The target is a 3-dehydroquinate dehydratase from Haematobacter, or possibly one domain of it: MTRLATVAYHAGQSPDGAILSAVRGLPGVRGYVQARREDGGLALLDVADGTLVPLGGPAGSGCRLDPAALDHAAAGLQAHLTPPPSLLVLNRFGDSEAAGFGFRPLLETAVEAGIPVLLAVADTRLALWLAYAGEMGETLPCSGEAVSAWAARLVVRS

The starting design was a 64-residue minibinder: GGKFTKEELKKSFKEMKNEDKKAFMKNASQILKGMKMYAEANPEYFADISEDDIEEIFEEVYLE

Structure prediction before any mutation:
């Protein structure tokens, strides 16, 4: 049994939109999806309150993603695991996470604590994710409906 | 683009094996199964890659 799911996606799909639409209105959800700021730069969008946390410079600046910002956001989210959220949304499993940074330490802590976890993984990184997660996780299609169905199973089990 | 290529798929498996050979070899069945399931859920994206192609490419990388 697994309380871990990943949304696998390819170019042109919006895993952030699929996740947001599915978790909207659920109580006790914490964490982030990826979003874009007014200046075109990347940010994390806090799923609980809509706050944006910058991840890099403006669009076209050459600083698309600052790994230190990702690490800082993950560290800040650590404080919200006590009391445990009903679901933790951890953005993405990307190059930082594959290397052991970003949201990966928090993912490991949450899974060990039995906190349900949801994140996205780009298809170009899916093999890395599958090797890392082994049998622990469920892979979902990139649709709000698939994510909602998975999330509904968490509520029934609680 | 709108389709995953055989070259991209092979590169993805190679990159994983190069990143952590032990994890790749240990989790081979789950990597292959997961990729097949992803392809099954995304038939338009995998229009140029059959299930047999996925198995063949994976085996080639596994044995290198």
């Amino acid at each position: 049994m697994t309380r871990l799911a990943t949304v696998a996606y390819h170019a042109g799909q919006s895993p952030d939109g699929a996740i947001l639409s599915a978790v909207r209105g659920l109580p006790g959800v914490r964490g982030y999806v990826q979003a874009r700021r007014e200046d075109g730069g990347l940010a994390l969008l806090d799923v609980a309150d809509g706050t944006l946390v910058p991840l890099g410079g403006p669009a076209g600046s050459g600083c698309r993603l600052d790994p230190a910002a990702l690490d800082h956001a993950a560290a800040g989210l650590q404080a919200h695991l006590t009391p445990p959220p009903s679901l933790l949304v951890l953005n993405r499993f990307g190059d930082s996470e594959a290397a052991g940074f970003g949201f990966r330490p928090l993912l490991e802590t949450a899974v060990e604590a039995g906190i349900p976890v949801l994140l996205a993984v780009a298809d170009t990184r899916l093999a890395l994710w599958l090797a890392y997660a082994g049998e622990m996780g469920e892979t979902l299609p990139c649709s709000g409906e698939a994510v909602s169905a998975w999330a509904a199973r968490l509520v029934v089990r609680s | 683009g709108g389709k995953f290529t055989k070259e991209e798929l092979k590169k993805s498996f190679k990159e994983m094996k190069n990143e952590d050979k032990k994890a790749f070899m240990k989790n081979a069945s789950q990597i292959l199964k997961g990729m097949k399931m992803y392809a099954e859920a995304n038939p338009e994206y995998f229009a140029d890659i059959s299930e047999d192609d996925i198995e063949e490419i994976f085996e080639e990388v596994y044995l290198e």

The site centred on a largely nonpolar target helix carrying L126, A127, L128, L130, A131 and Y132. Around it lay the loop residues D123, T124, R125, G134 and E135, the helical A98 and R104, and a patch running from A8 to H10. The binder approached with its first and second helices and the loop that follows them. All structures and binding effects here are model predictions, and experiments might tell a different story.

## Candidate 1: F13L

The F13L variant, modelled in complex with the target, was seemingly a weaker binder. F13, in the binder's first helix, had rested against the target's A127, and with leucine the complex could not be placed reliably. Alanine offers little surface, so a broad ring may have covered it better than a shorter, branched side chain. The starting design remained the parent sequence.

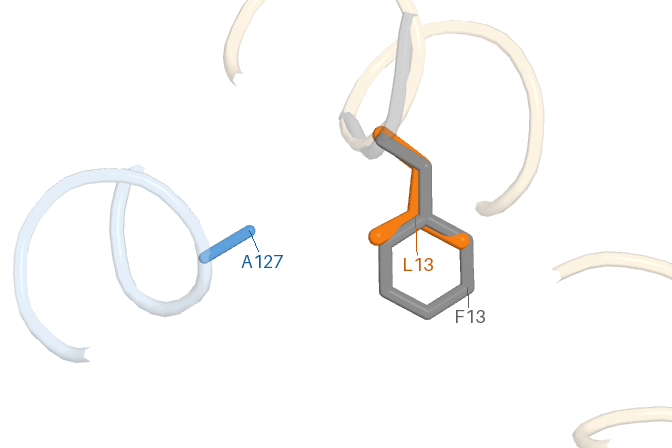
F13L beside target A127, overlaid on the parent's pose, with the old side chain gray, the new one orange and target residues blue. These views use one predicted model apiece and draw its polar contacts as dashes; the text counts only contacts that most of the models share.

## Candidate 2: I31R/M35K/Y45W

I31R/M35K/Y45W was expected to weaken binding. In the binder's second helix, I31 had lain against target A127, L130 and A131, and M35 against L126. The binder's loop residue Y45 had touched target H10 and hydrogen-bonded to D123. The variant had no dependable pose. Placing positive charges against nonpolar surface was plausibly costly, as was removing the tyrosine hydroxyl, but the swaps could not be judged separately. None was kept.

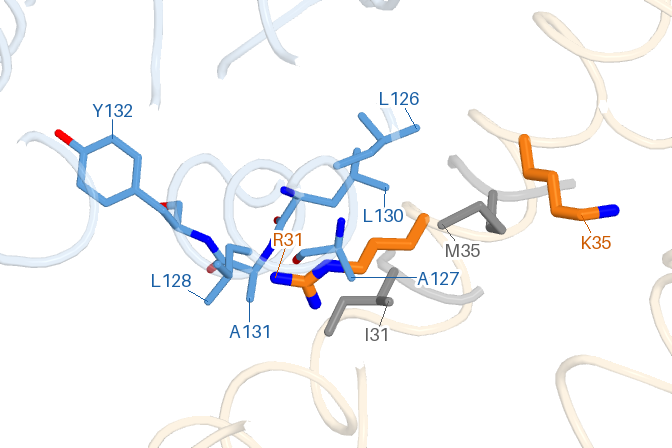
I31R and M35K overlaid on the parent's pose, near target L126, A127, L130 and A131.

## Candidate 3: E15D

The predicted effect of E15D on binding was neutral. E15, in the first helix, had only grazed the target's R125, and the shorter aspartate made no lasting contact. Opposite charges can attract, but this marginal encounter apparently contributed little. The parent sequence kept E15.

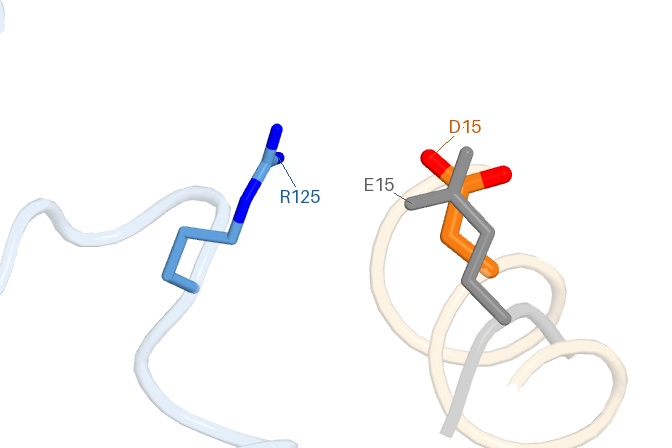
E15D and the target's R125.

## Candidate 4: E19F

Modelled with the target, the E19F variant appeared to be a stronger binder. The glutamate, in the first helix, had leaned on target L128. Phenylalanine retained that contact and also reached A98. Both target residues are nonpolar, so an uncharged ring probably suited them better than a carboxylate, which prefers to stay in water. This candidate became the parent sequence.

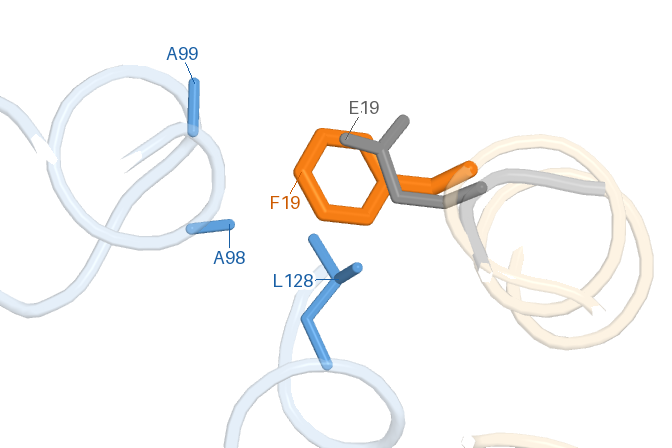
E19F with target A98, A99 and L128.

## Candidate 5: F4L/M16L/Y45K

F4L/M16L/Y45K was expected to weaken binding sharply, and its placement was uncertain. The binder's F4, in a loop, had only brushed target D123, while M16 in the first helix had sat against A127, L128 and A131. Y45 had supplied a ring beside H10 and a hydrogen bond to D123. Lysine might seem a natural partner for that aspartate, but it lacks the ring, and leucine at 16 branches where methionine can bend. Either could have mattered, and the whole set was dropped.

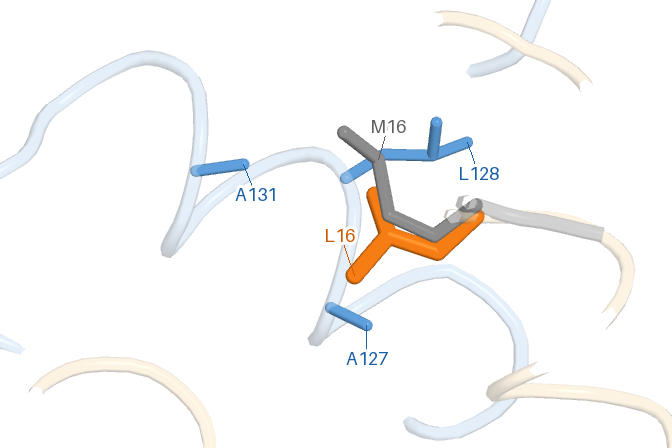
M16L overlaid on the parent's pose, with target A127, L128 and A131.

## Candidate 6: Y38V

The computed effect of Y38V on binding was strongly detrimental. Y38, in the second helix, had nestled against target A8, D123 and L126 while hydrogen-bonding to D123 and the backbone of H10. Valine has neither the reach nor the hydroxyl to do this, which probably explains why no convincing complex emerged. Y38 stayed.

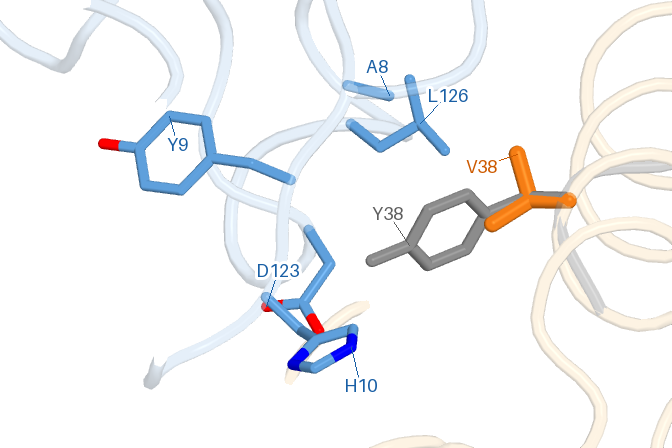
Y38V overlaid on the parent's pose, among target A8, Y9, H10, D123 and L126.

## Candidate 7: I31P

The modelled I31P variant looked like a much weaker binder. In this parent sequence, I31 had pressed on target A127 and A131, but with proline the binding geometry was unresolved. Proline cannot donate the backbone hydrogen bond that a helix needs, so it may have distorted the second helix as well as shrinking the contact. The swap was discarded.

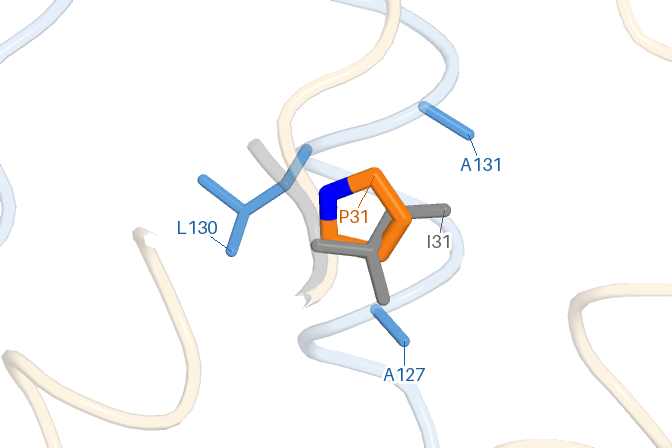
I31P with target A127, L130 and A131.

## Candidate 8: F4Q/F19M/Y38T

F4Q/F19M/Y38T was expected to reduce binding greatly. It altered the binder's peripheral F4, the F19 ring lying on target A98 and L128, and the Y38 ring spanning A8, D123 and L126. No trustworthy pose resulted. Threonine has a hydroxyl, but holds it too near the backbone to stand in for tyrosine's. Given the Y38V result, that was a likely contributor, though it was not isolated. The parent sequence was unchanged.

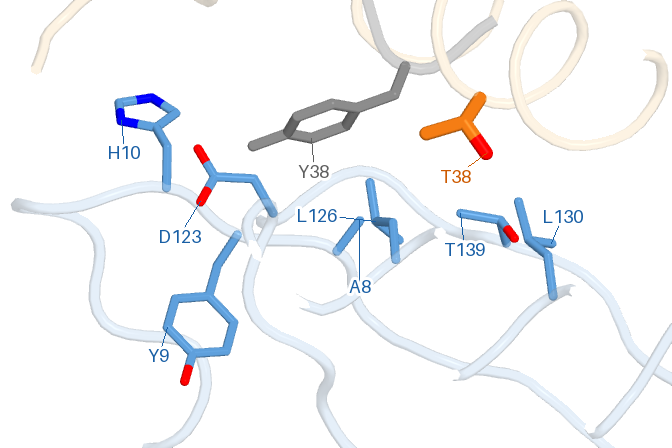
Y38T with target residues including A8, H10, D123 and L126.

## Candidate 9: F19Q

The predicted effect of F19Q on binding was severely unfavorable. The binder's ring had covered target A98 and L128, whereas the glutamine variant found no well-defined position on the target. Glutamine resembles the original glutamate without its charge, suggesting that the earlier gain came from adding nonpolar surface and not simply from removing a charge. F19 was retained.

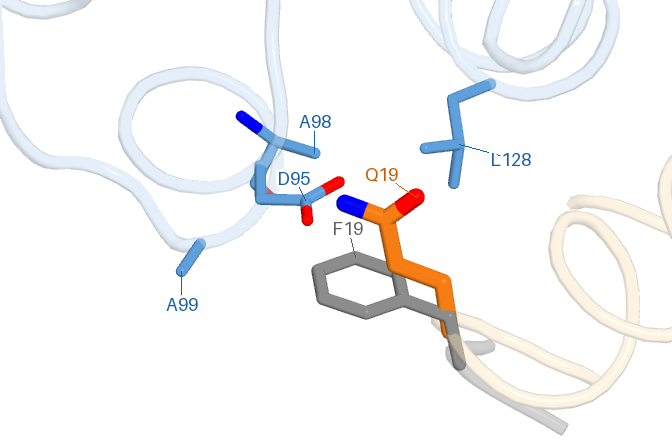
F19Q overlaid on the parent's pose, near target D95, A98, A99 and L128.

## Candidate 10: F19V

In the modelled complex, the F19V variant was apparently a weaker binder, though the drop was smaller than with glutamine. Its pose was also uncertain. Valine preserved the nonpolar character but was probably too short to bridge target A98 and L128 as phenylalanine had. Size seemed to count alongside hydrophobicity, and F19 again stayed.

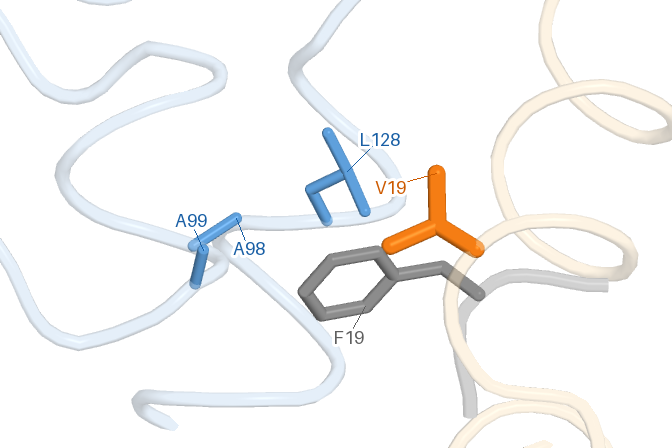
F19V with target A98, A99 and L128.

## Candidate 11: Y45W

Y45W, now on its own, was expected to weaken binding substantially. Y45 had lain against target H10 and D123 and hydrogen-bonded to the latter, while the tryptophan variant could not be docked with confidence. Tryptophan is aromatic and can donate a hydrogen bond too, but it is bulkier and its donor points elsewhere. The fit may therefore have depended on tyrosine's particular shape, and Y45 was kept.

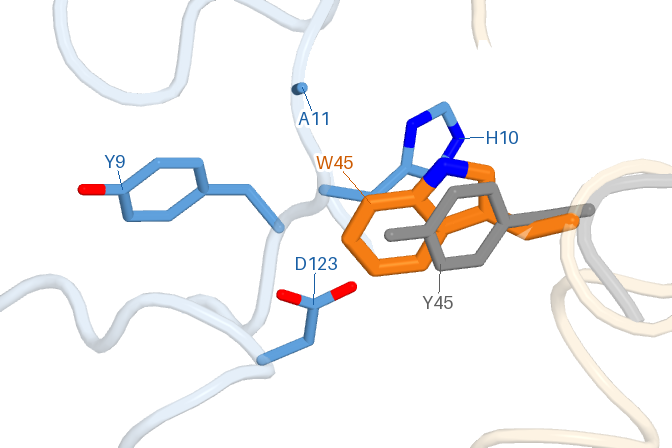
Y45W overlaid on the parent's pose, beside target Y9, H10, A11 and D123.

## Candidate 12: F4M/S12Q/A23K

The computed effect of F4M/S12Q/A23K on binding was favorable. In the first helix, S12 had touched target T124; the longer glutamine kept that contact and added a hydrogen bond to the backbone of D123. M4 merely skimmed D123, as F4 had. In the second helix, K23 lightly met A131 and Y132, where alanine had brushed only A131. The new hydrogen bond was a plausible explanation, but no swap was tested alone. All three entered the parent sequence.

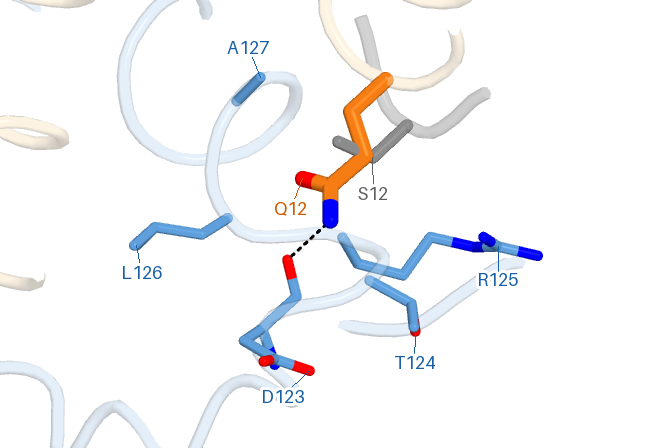
S12Q with the target stretch from D123 to A127.

## Candidate 13: I31E

The I31E variant, modelled against the target, seemed a far weaker binder and had no reliable pose. I31 had fitted against target A127, L130 and A131, whose side chains offer a carboxylate no partner. Burying a charge there would probably mean giving up water with nothing in return. The swap was not adopted.

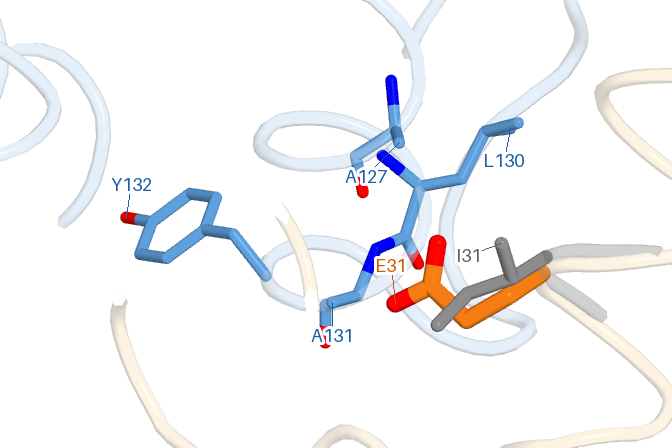
I31E overlaid on the parent's pose, with target A127, L130, A131 and Y132.

## Candidate 14: I31L

I31L was expected to leave binding about as it was. Leucine maintained the contacts with target A127 and L130, though not the one with A131. Set beside proline and glutamate, this suggested that the position needed a nonpolar, helix-compatible side chain but allowed some freedom in branching. With no clear gain, I31 remained.

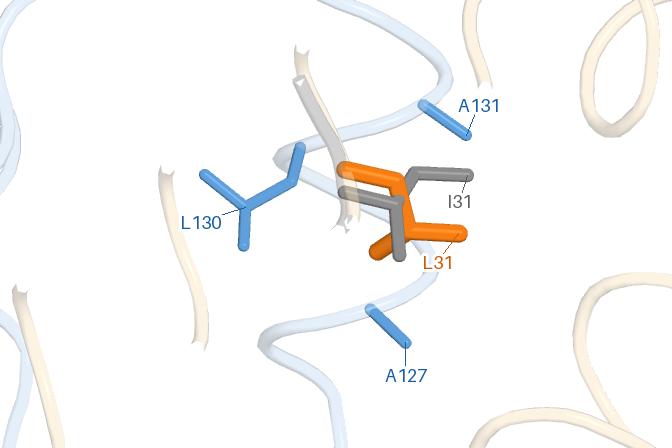
I31L with target A127, L130 and A131.

## Candidate 15: E15D/I31M/Y38L

The predicted effect of E15D/I31M/Y38L on binding was heavily detrimental, leaving the arrangement of the complex in doubt. E15D, near target R125, had been neutral in an earlier background, and I31M kept a nonpolar residue facing A127, L130 and A131. Y38L removed the ring beside A8 and L126, along with the hydroxyl that had hydrogen-bonded to H10 and D123. That made it the leading suspect, although the others could not be cleared. None was carried forward.

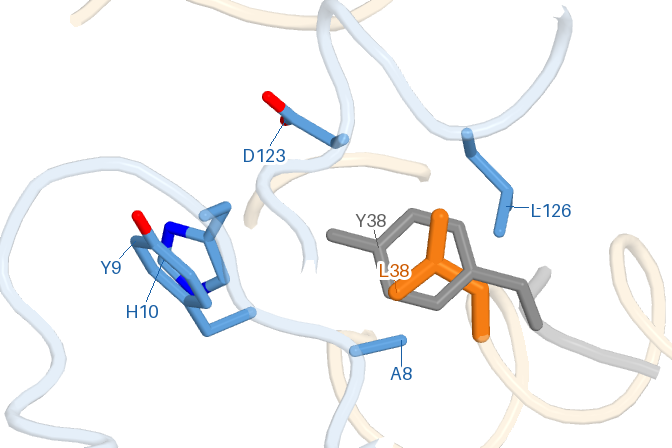
Y38L among target A8, Y9, H10, D123 and L126.

## Candidate 16: N27Y

Modelled in the complex, the N27Y variant was seemingly no different as a binder. N27, in the second helix, had touched target A131 and hydrogen-bonded to its backbone. Tyrosine kept the contact but lost the bond, and the binder's K23 now sat close to the like-charged target R104. The larger ring may have offset these drawbacks, though the contacts did not show how. The parent sequence kept N27.

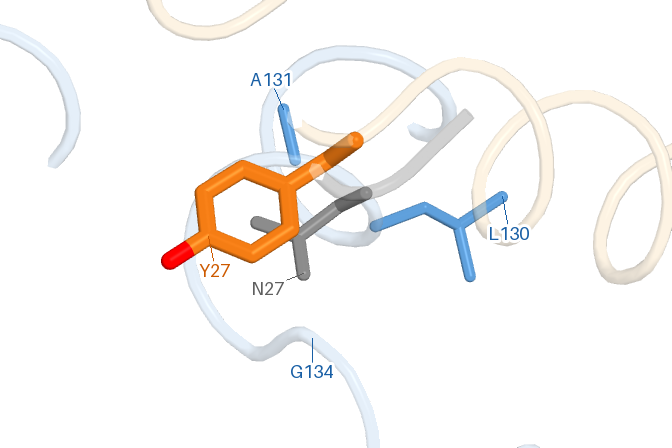
N27Y with target L130, A131 and G134.

## Candidate 17: M16A

M16A was expected to improve binding greatly. Methionine had contacted target A127, L128 and A131, while alanine touched just A127 and L128. Elsewhere on the binder, F13 regained contact with A127, F19 reached Y132, and N27 shifted its packing from A131 to G134. Methionine may have acted as a spacer, with the smaller residue letting its neighbors settle more snugly onto the target. The swap was kept.

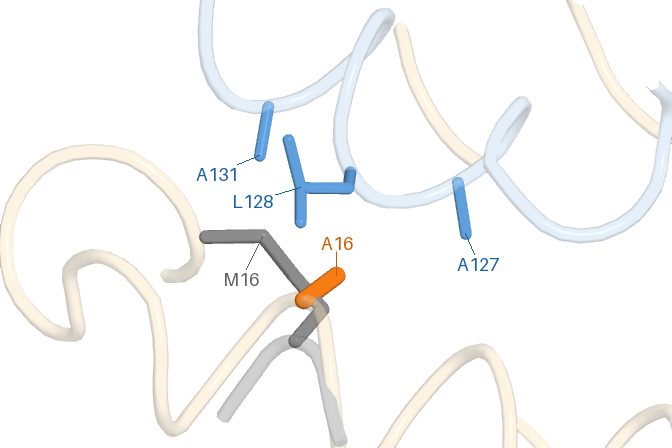
M16A with target A127, L128 and A131.

## The resulting design

The best design overall was candidate 17, carrying F4M/S12Q/M16A/E19F/A23K. It had a confidently modelled interface and was predicted to bind far better than the starting design.

Its sequence was: GGKMTKEELKKQFKEAKNFDKKKFMKNASQILKGMKMYAEANPEYFADISEDDIEEIFEEVYLE

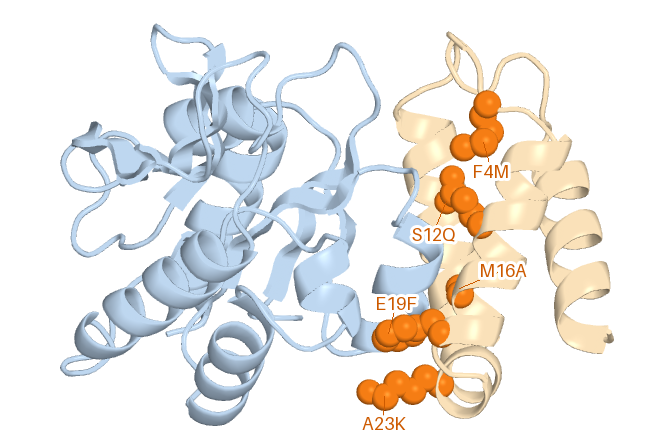
The whole final complex, with the target pale blue, the binder pale orange and the side chains that differ from the start as orange spheres.

## What this target wants

The predictions favored a close, nonpolar fit along the target helix from L126 to Y132. On the binder, that meant phenylalanine at 13 over A127, a small alanine at 16 against A127 and L128, and a large nonpolar ring at 19 spanning A98, L128 and Y132. Isoleucine or leucine suited 31, beside L130. M35 covered L126 and A127, though it was never varied alone.

Around target H10 and D123, the models favored tyrosines at binder positions 38 and 45, each combining ring contact with hydrogen bonding. Other binder residues added hydrogen bonds around the edge: Q12 to the D123 backbone, N27 to the A131 backbone, Q30 to E135 and N42 to Q13. Their individual worth was less certain, and positions 15 and 27 each tolerated a swap.

The predictions argued against charge or proline at 31, polar or short side chains at 19, leucine at 13, the bulk of methionine at 16, and replacing either tyrosine, even with another aromatic residue at 45.